Interviewer: What kind of surface does this nanobody cover on its target, a pyridoxamine 5'-phosphate oxidase N-terminal domain-containing protein from Actinomycetota?

The target sequence is MTTLDALGRSRYVSLTTYRKDGTAVATPVWHAVADGELVVWTRSDAWKVKRIRNNGKVVVTACDVRGRIAQGAPSAEGTARLVEEATALDRIRKLLSRKYTWQFWLVSWPARVVRRGKQPHTGIVVTF

The starting nanobody is ELQLVESGGGLVQAGGSLTVSCAASGDISFIIYMGWSRQAPGKERELVAEIMYDGTTTYADTVKGRFTISRDNAKNTLYLQMNSLKPEDTAMYYCAATTVDYGDFEFHWGQGTQVTVSG

Co-folded model of the target and the binder:
Amino acid sequence: MTTLDALGRSRYVSLTTYRKDGTAVATPVWHAVADGELVVWTRSDAWKVKRIRNNGKVVVTACDVRGRIAQGAPSAEGTARLVEEATALDRIRKLLSRKYTWQFWLVSWPARVVRRGKQPHTGIVVTF
Amino acid sequence: ELQLVESGGGLVQAGGSLTVSCAASGDISFIIYMGWSRQAPGKERELVAEIMYDGTTTYADTVKGRFTISRDNAKNTLYLQMNSLKPEDTAMYYCAATTVDYGDFEFHWGQGTQVTVSG
């Protein structure tokens, strides 16, 4: 079993991105693994997007819902790129919807979507 | 932004009971996780109990059978019913929550409520 396969099986991963000064910032994210890549869905104004725009180096580590990392958790270094094109975003949305099912739809619930419906989104694609 | 405010702490005799609560307000984000941690003087903060949005719970061994965690998802309020209290349960009790906003996770702490068990 590859490290990427293990990361894809994990319910959550901690995505480490870097500030200009090299400081690591790790946050848990919903993710999916497909076609040898790891994909993440996020808001375009998120700090992780700004960090990736400046430095595409990332580390992906399996974690729990609080971001806690168990001893021996699978981890891999990768390169992140940002995706904003509608077809590519739709692919990412579908992958996450399949993995997280009803939980993904809860964050997209119509009342929340109406209040946030003009918020732009960015996909993150990590290659290893 | 999400704010967590604990209440219900106080002084109680050993063997007694107390309910602490935590109200979440502000952010309209989905709260996937809530939990209670505690910190006694001179000790590290330790997990007490956790509850997921779907109702799944986990308890520290030291409190199993005595404490019950619950959440009201409509009110975004977390509860901890503490029974058969012991002096060793004396600690500052902190509420925690993880929110998810379009796949972005944020973890939040409250400021804590003091529980003191005498006897």

Designer: It covers a patch of strands, loops and helices where hydrophobic side chains lie among positively charged ones, mostly arginines. Every structure and binding effect described here is computed, not measured. Numbering runs sequentially along each chain, with no antibody scheme.

Interviewer: In the binder's CDR3, F105 rests against target Y12, P28, V29, W30 and V65. What does F105P do?

Designer: Predicted affinity falls steeply from the starting design, our baseline, and no reliable binding arrangement emerges. Proline probably fills too little of the site, and it also constrains the backbone.

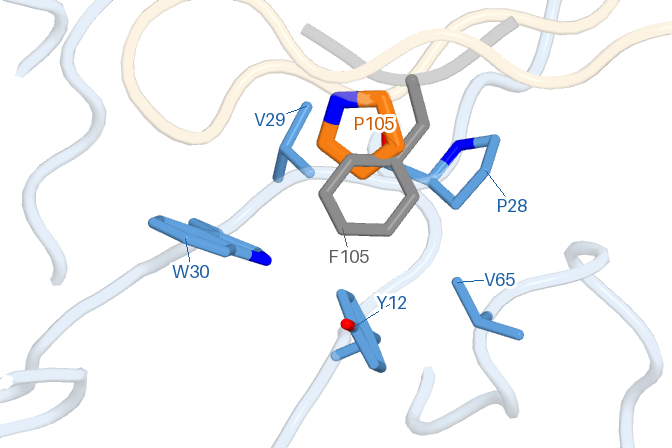
F105P beside target Y12, P28, V29, W30 and V65, with the old side chain gray, the new one orange and target residues blue. Dashes in these pictures mark polar contacts in a single prediction; the discussion ignores those that don't recur across predictions.

Interviewer: Binder E50, in CDR2, forms a salt bridge with target R68. How about E50Q?

Designer: That mutant is a far poorer predicted binder and cannot be placed confidently. Glutamine is similar in size but neutral, which suggests the charge matters.

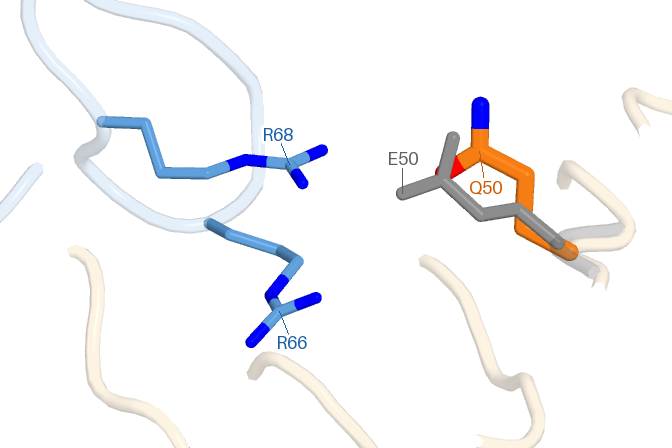
E50Q laid onto the baseline's pose, with target R66 and R68.

Interviewer: I32T changes a CDR1 residue that leans on target V65. What happens?

Designer: By the model, it is much less likely to bind, and its position is uncertain. A smaller, more polar side chain may be a poor partner for valine.

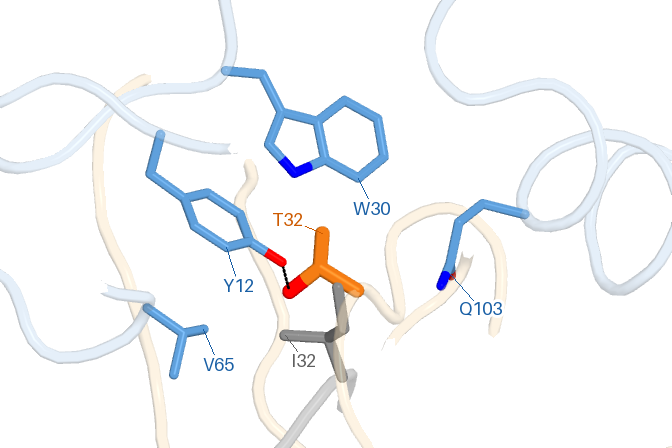
I32T with target Y12, W30, V65 and Q103.

Interviewer: Binder F107, in CDR3, lies against target R66. And F107E?

Designer: Predicted affinity drops sharply, leaving no dependable pose. Glutamate could in principle pair with arginine, but this arginine seems to prefer a flat aromatic face.

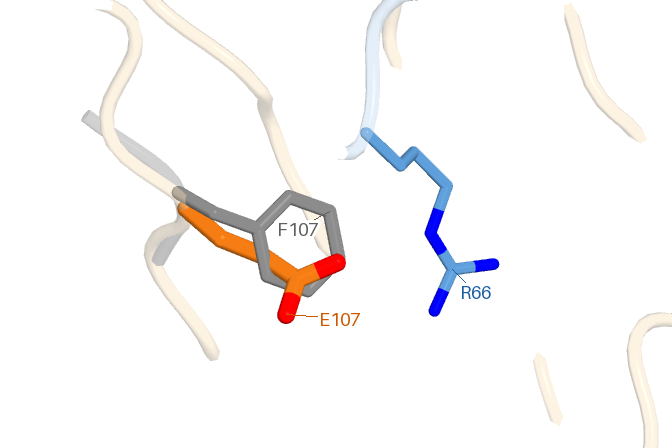
F107E overlaid on the baseline's pose, with target R66.

Interviewer: D101, also in CDR3, makes salt bridges with target R43 and R116. How does D101Y fare?

Designer: It is a better predicted binder and becomes the baseline. Tyrosine packs against both arginines, and binder D104 gains a salt bridge with target R43, although binder Y53 loses contact with target L106. The ring plausibly offers useful packing while freeing R43 for another acidic partner.

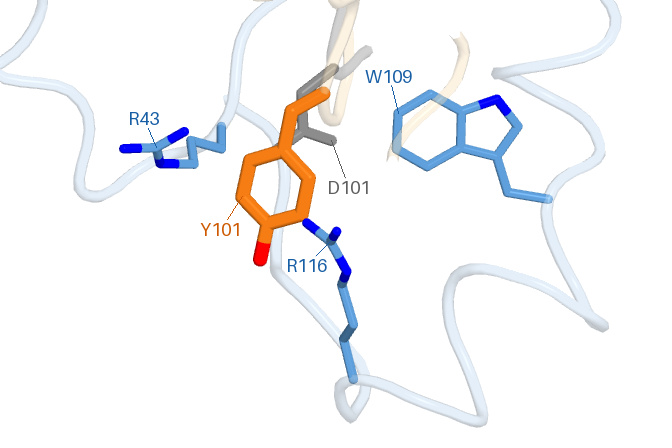
D101Y with target R43, W109 and R116.

Interviewer: In this baseline, binder F107 touches target P28 as well as R66. What about F107M?

Designer: Binding becomes far less likely in the model, with no trustworthy complex. Methionine is hydrophobic, but its flexible chain probably cannot replace a rigid ring.

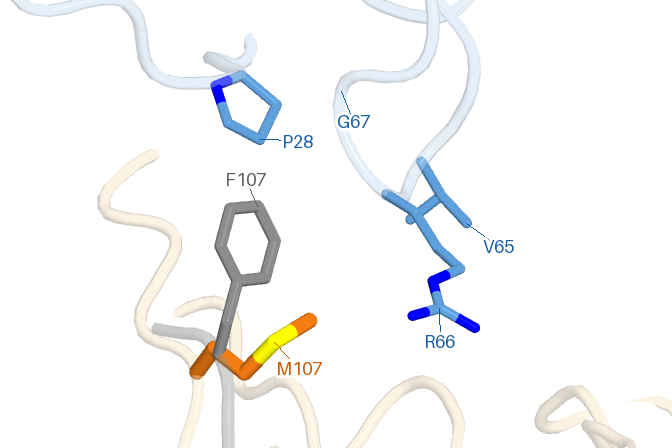
F107M with target P28, V65, R66 and G67.

Interviewer: Binder I32 still sits against target V65. What comes of I32L?

Designer: A large fall in predicted affinity, and no clear placement. Leucine is the same size but branches farther from the backbone, so shape appears to count here.

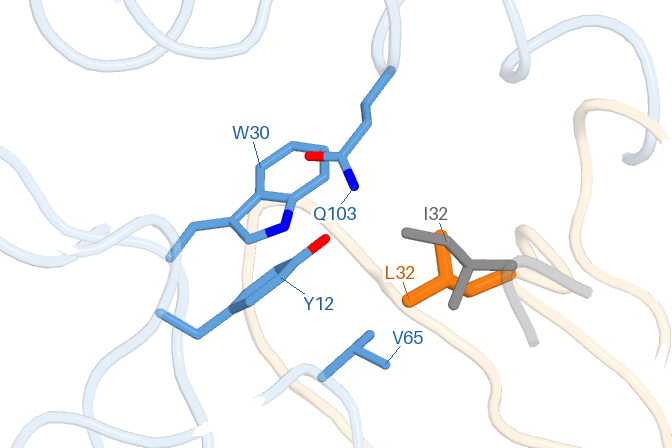
I32L with target Y12, W30, V65 and Q103.

Interviewer: In CDR3, Y102 contacts target R43, V113, Q119 and H121. How does Y102R compare?

Designer: It makes a much poorer predicted binder, without a convincing pose. The substitution removes a ring and puts positive charge near target R43, and either could be responsible.

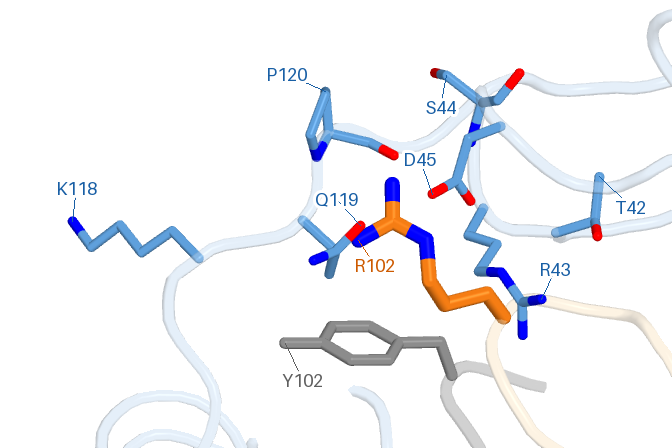
Y102R laid onto the baseline's pose, with target residues including T42, R43, Q119 and P120.

Interviewer: What if F107V replaces the binder's ring beside target P28 and R66?

Designer: Predicted affinity falls heavily, and the interface is unresolved. Valine is probably too short to cover the arginine as phenylalanine does.

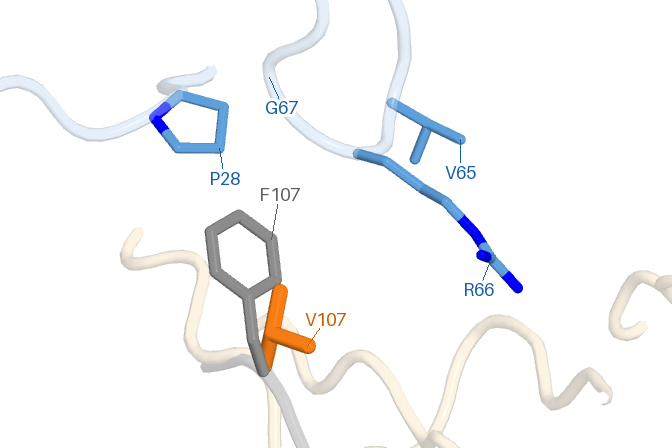
F107V with target P28, V65, R66 and G67.

Interviewer: F105Y adds a hydroxyl to the ring lying among target Y12, P28, V29, W30 and V65. What is the effect?

Designer: The model rates this mutant far less likely to bind and offers no firm pose. The largely nonpolar site may lack the room, or a hydrogen-bond partner, for that hydroxyl.

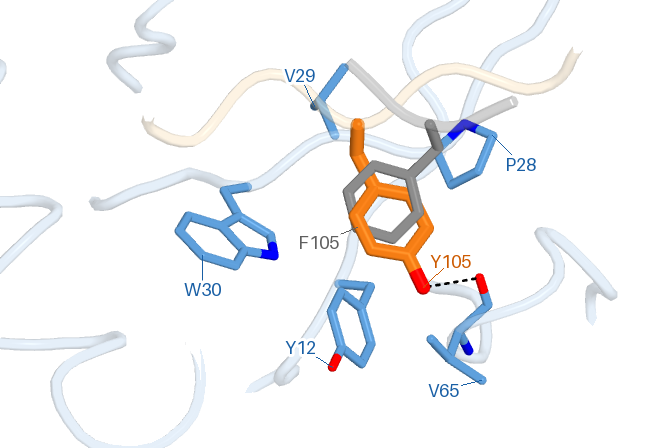
F105Y with target Y12, P28, V29, W30 and V65.

Interviewer: D104, in CDR3, hydrogen-bonds to target T42 and forms salt bridges with target R43 and K48. What does D104S give?

Designer: A far poorer predicted binder, with no assured placement. Serine can hydrogen-bond, but it is shorter and uncharged, so losing the salt bridges is the likely cost.

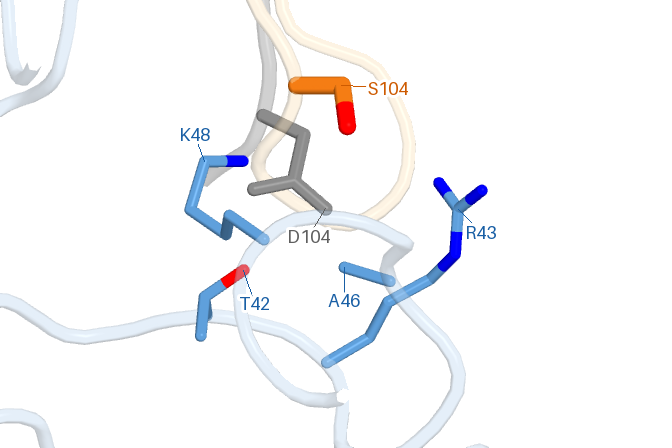
D104S overlaid on the baseline's pose, with target T42, R43, A46 and K48.

Interviewer: And F105L, where the binder's phenylalanine meets target Y12, P28, V29, W30 and V65?

Designer: Predicted affinity rises greatly, and the substitution joins D101Y in the baseline. Leucine keeps all those contacts and adds a backbone-to-backbone hydrogen bond with target P28. Binder G103 gains a similar bond with target W30, and binder Y102 now touches target T42. Binder T98 trades a hydrogen bond with target R66 for one with the backbone of target V65. Meanwhile, binder D104 loses its salt bridge with target R43, and binder F107 its contact with target P28.

Leucine may let the loop settle closer while still filling the site, which would fit the poor results with bulkier tyrosine and short, restrictive proline.

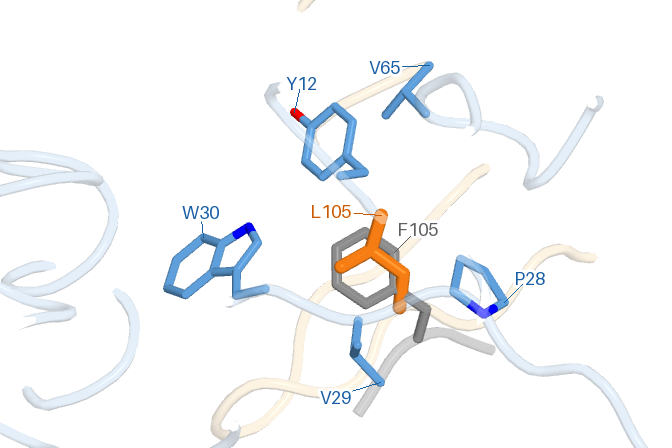
F105L with target Y12, P28, V29, W30 and V65.

Interviewer: Binder I32 now only grazes target Y12, V65 and Q103. How does I32F do?

Designer: It is much less likely to bind, by the model, and has no reliable pose. Such light contacts don't explain that. Taken with the threonine and leucine mutants, it may mean isoleucine helps shape CDR1.

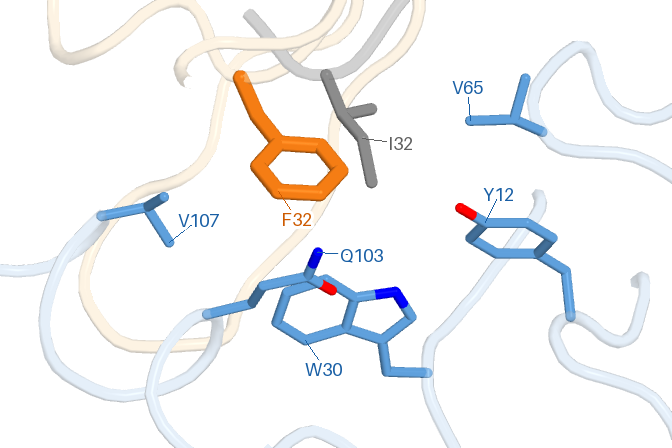
I32F with target Y12, W30, V65, Q103 and V107.

Interviewer: T98, in CDR3, rests on target V65 and hydrogen-bonds to its backbone. What about T98Y?

Designer: Predicted affinity is far lower, and the complex is uncertain. Tyrosine is probably too bulky, with its hydroxyl too far out to make the same bond.

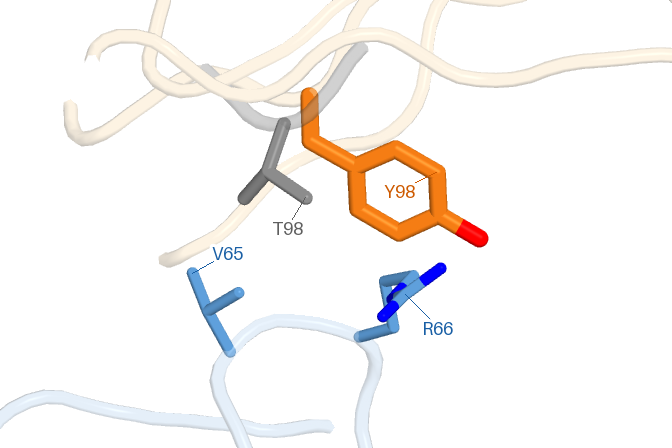
T98Y with target V65 and R66.

Interviewer: Its CDR3 neighbor T99 has no consistent contact with the target. What happens with T99D?

Designer: This mutant is a better predicted binder and becomes the baseline. Aspartate forms a salt bridge with R112 on a target helix, and binder Y53 regains contact with target L106. The gain likely comes from adding a charge pair without giving up an existing contact.

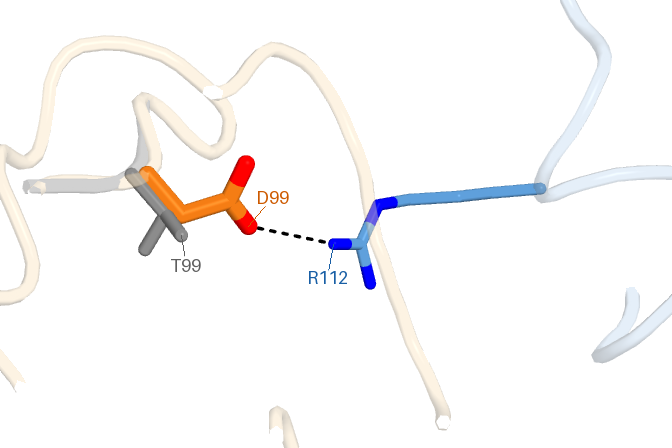
T99D with target R112.

Interviewer: Which design ranks highest overall?

Designer: The one carrying D101Y, F105L and T99D. It is a far better predicted binder than the start, with a confidently modelled interface.

Its sequence is ELQLVESGGGLVQAGGSLTVSCAASGDISFIIYMGWSRQAPGKERELVAEIMYDGTTTYADTVKGRFTISRDNAKNTLYLQMNSLKPEDTAMYYCAATDVYYGDLEFHWGQGTQVTVSG

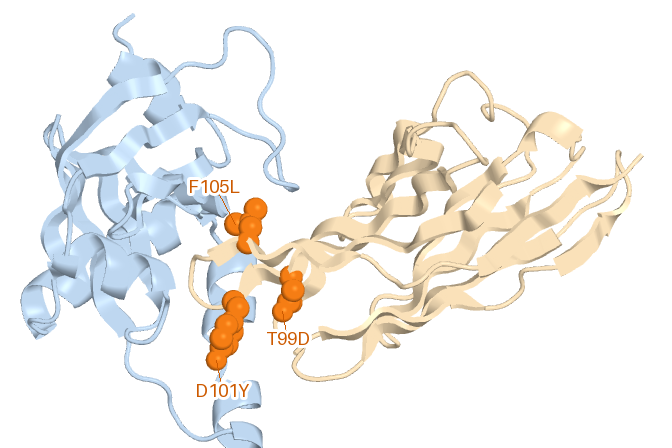
The whole final complex, with the target pale blue, the binder pale orange and the side chains that differ from the start as orange spheres.

Interviewer: So what does this target want from a binder?

Designer: The predictions favor an interface carried mainly by CDR3. Binder position 105 suits leucine, tucked against target Y12, P28, V29, W30 and V65, with backbone hydrogen bonds securing the loop. Aromatic rings are favored at binder 101, 102 and 107, where they lie against target arginines. Acidic side chains are favored at binder 50, 99 and 104, pairing with target R68, R112 and K48 respectively. An arginine on the target therefore doesn't always call for an acid: at binder 101 and 107, a ring ranks higher.

The predictions also favor keeping binder I32 and T98. They argue against neutralizing binder 50 or 104, removing the ring at 102 or 107, putting tyrosine at 98, or using proline or tyrosine at 105. Even conservative substitutions need care, since moving a branch or adding a hydroxyl can sharply lower predicted affinity.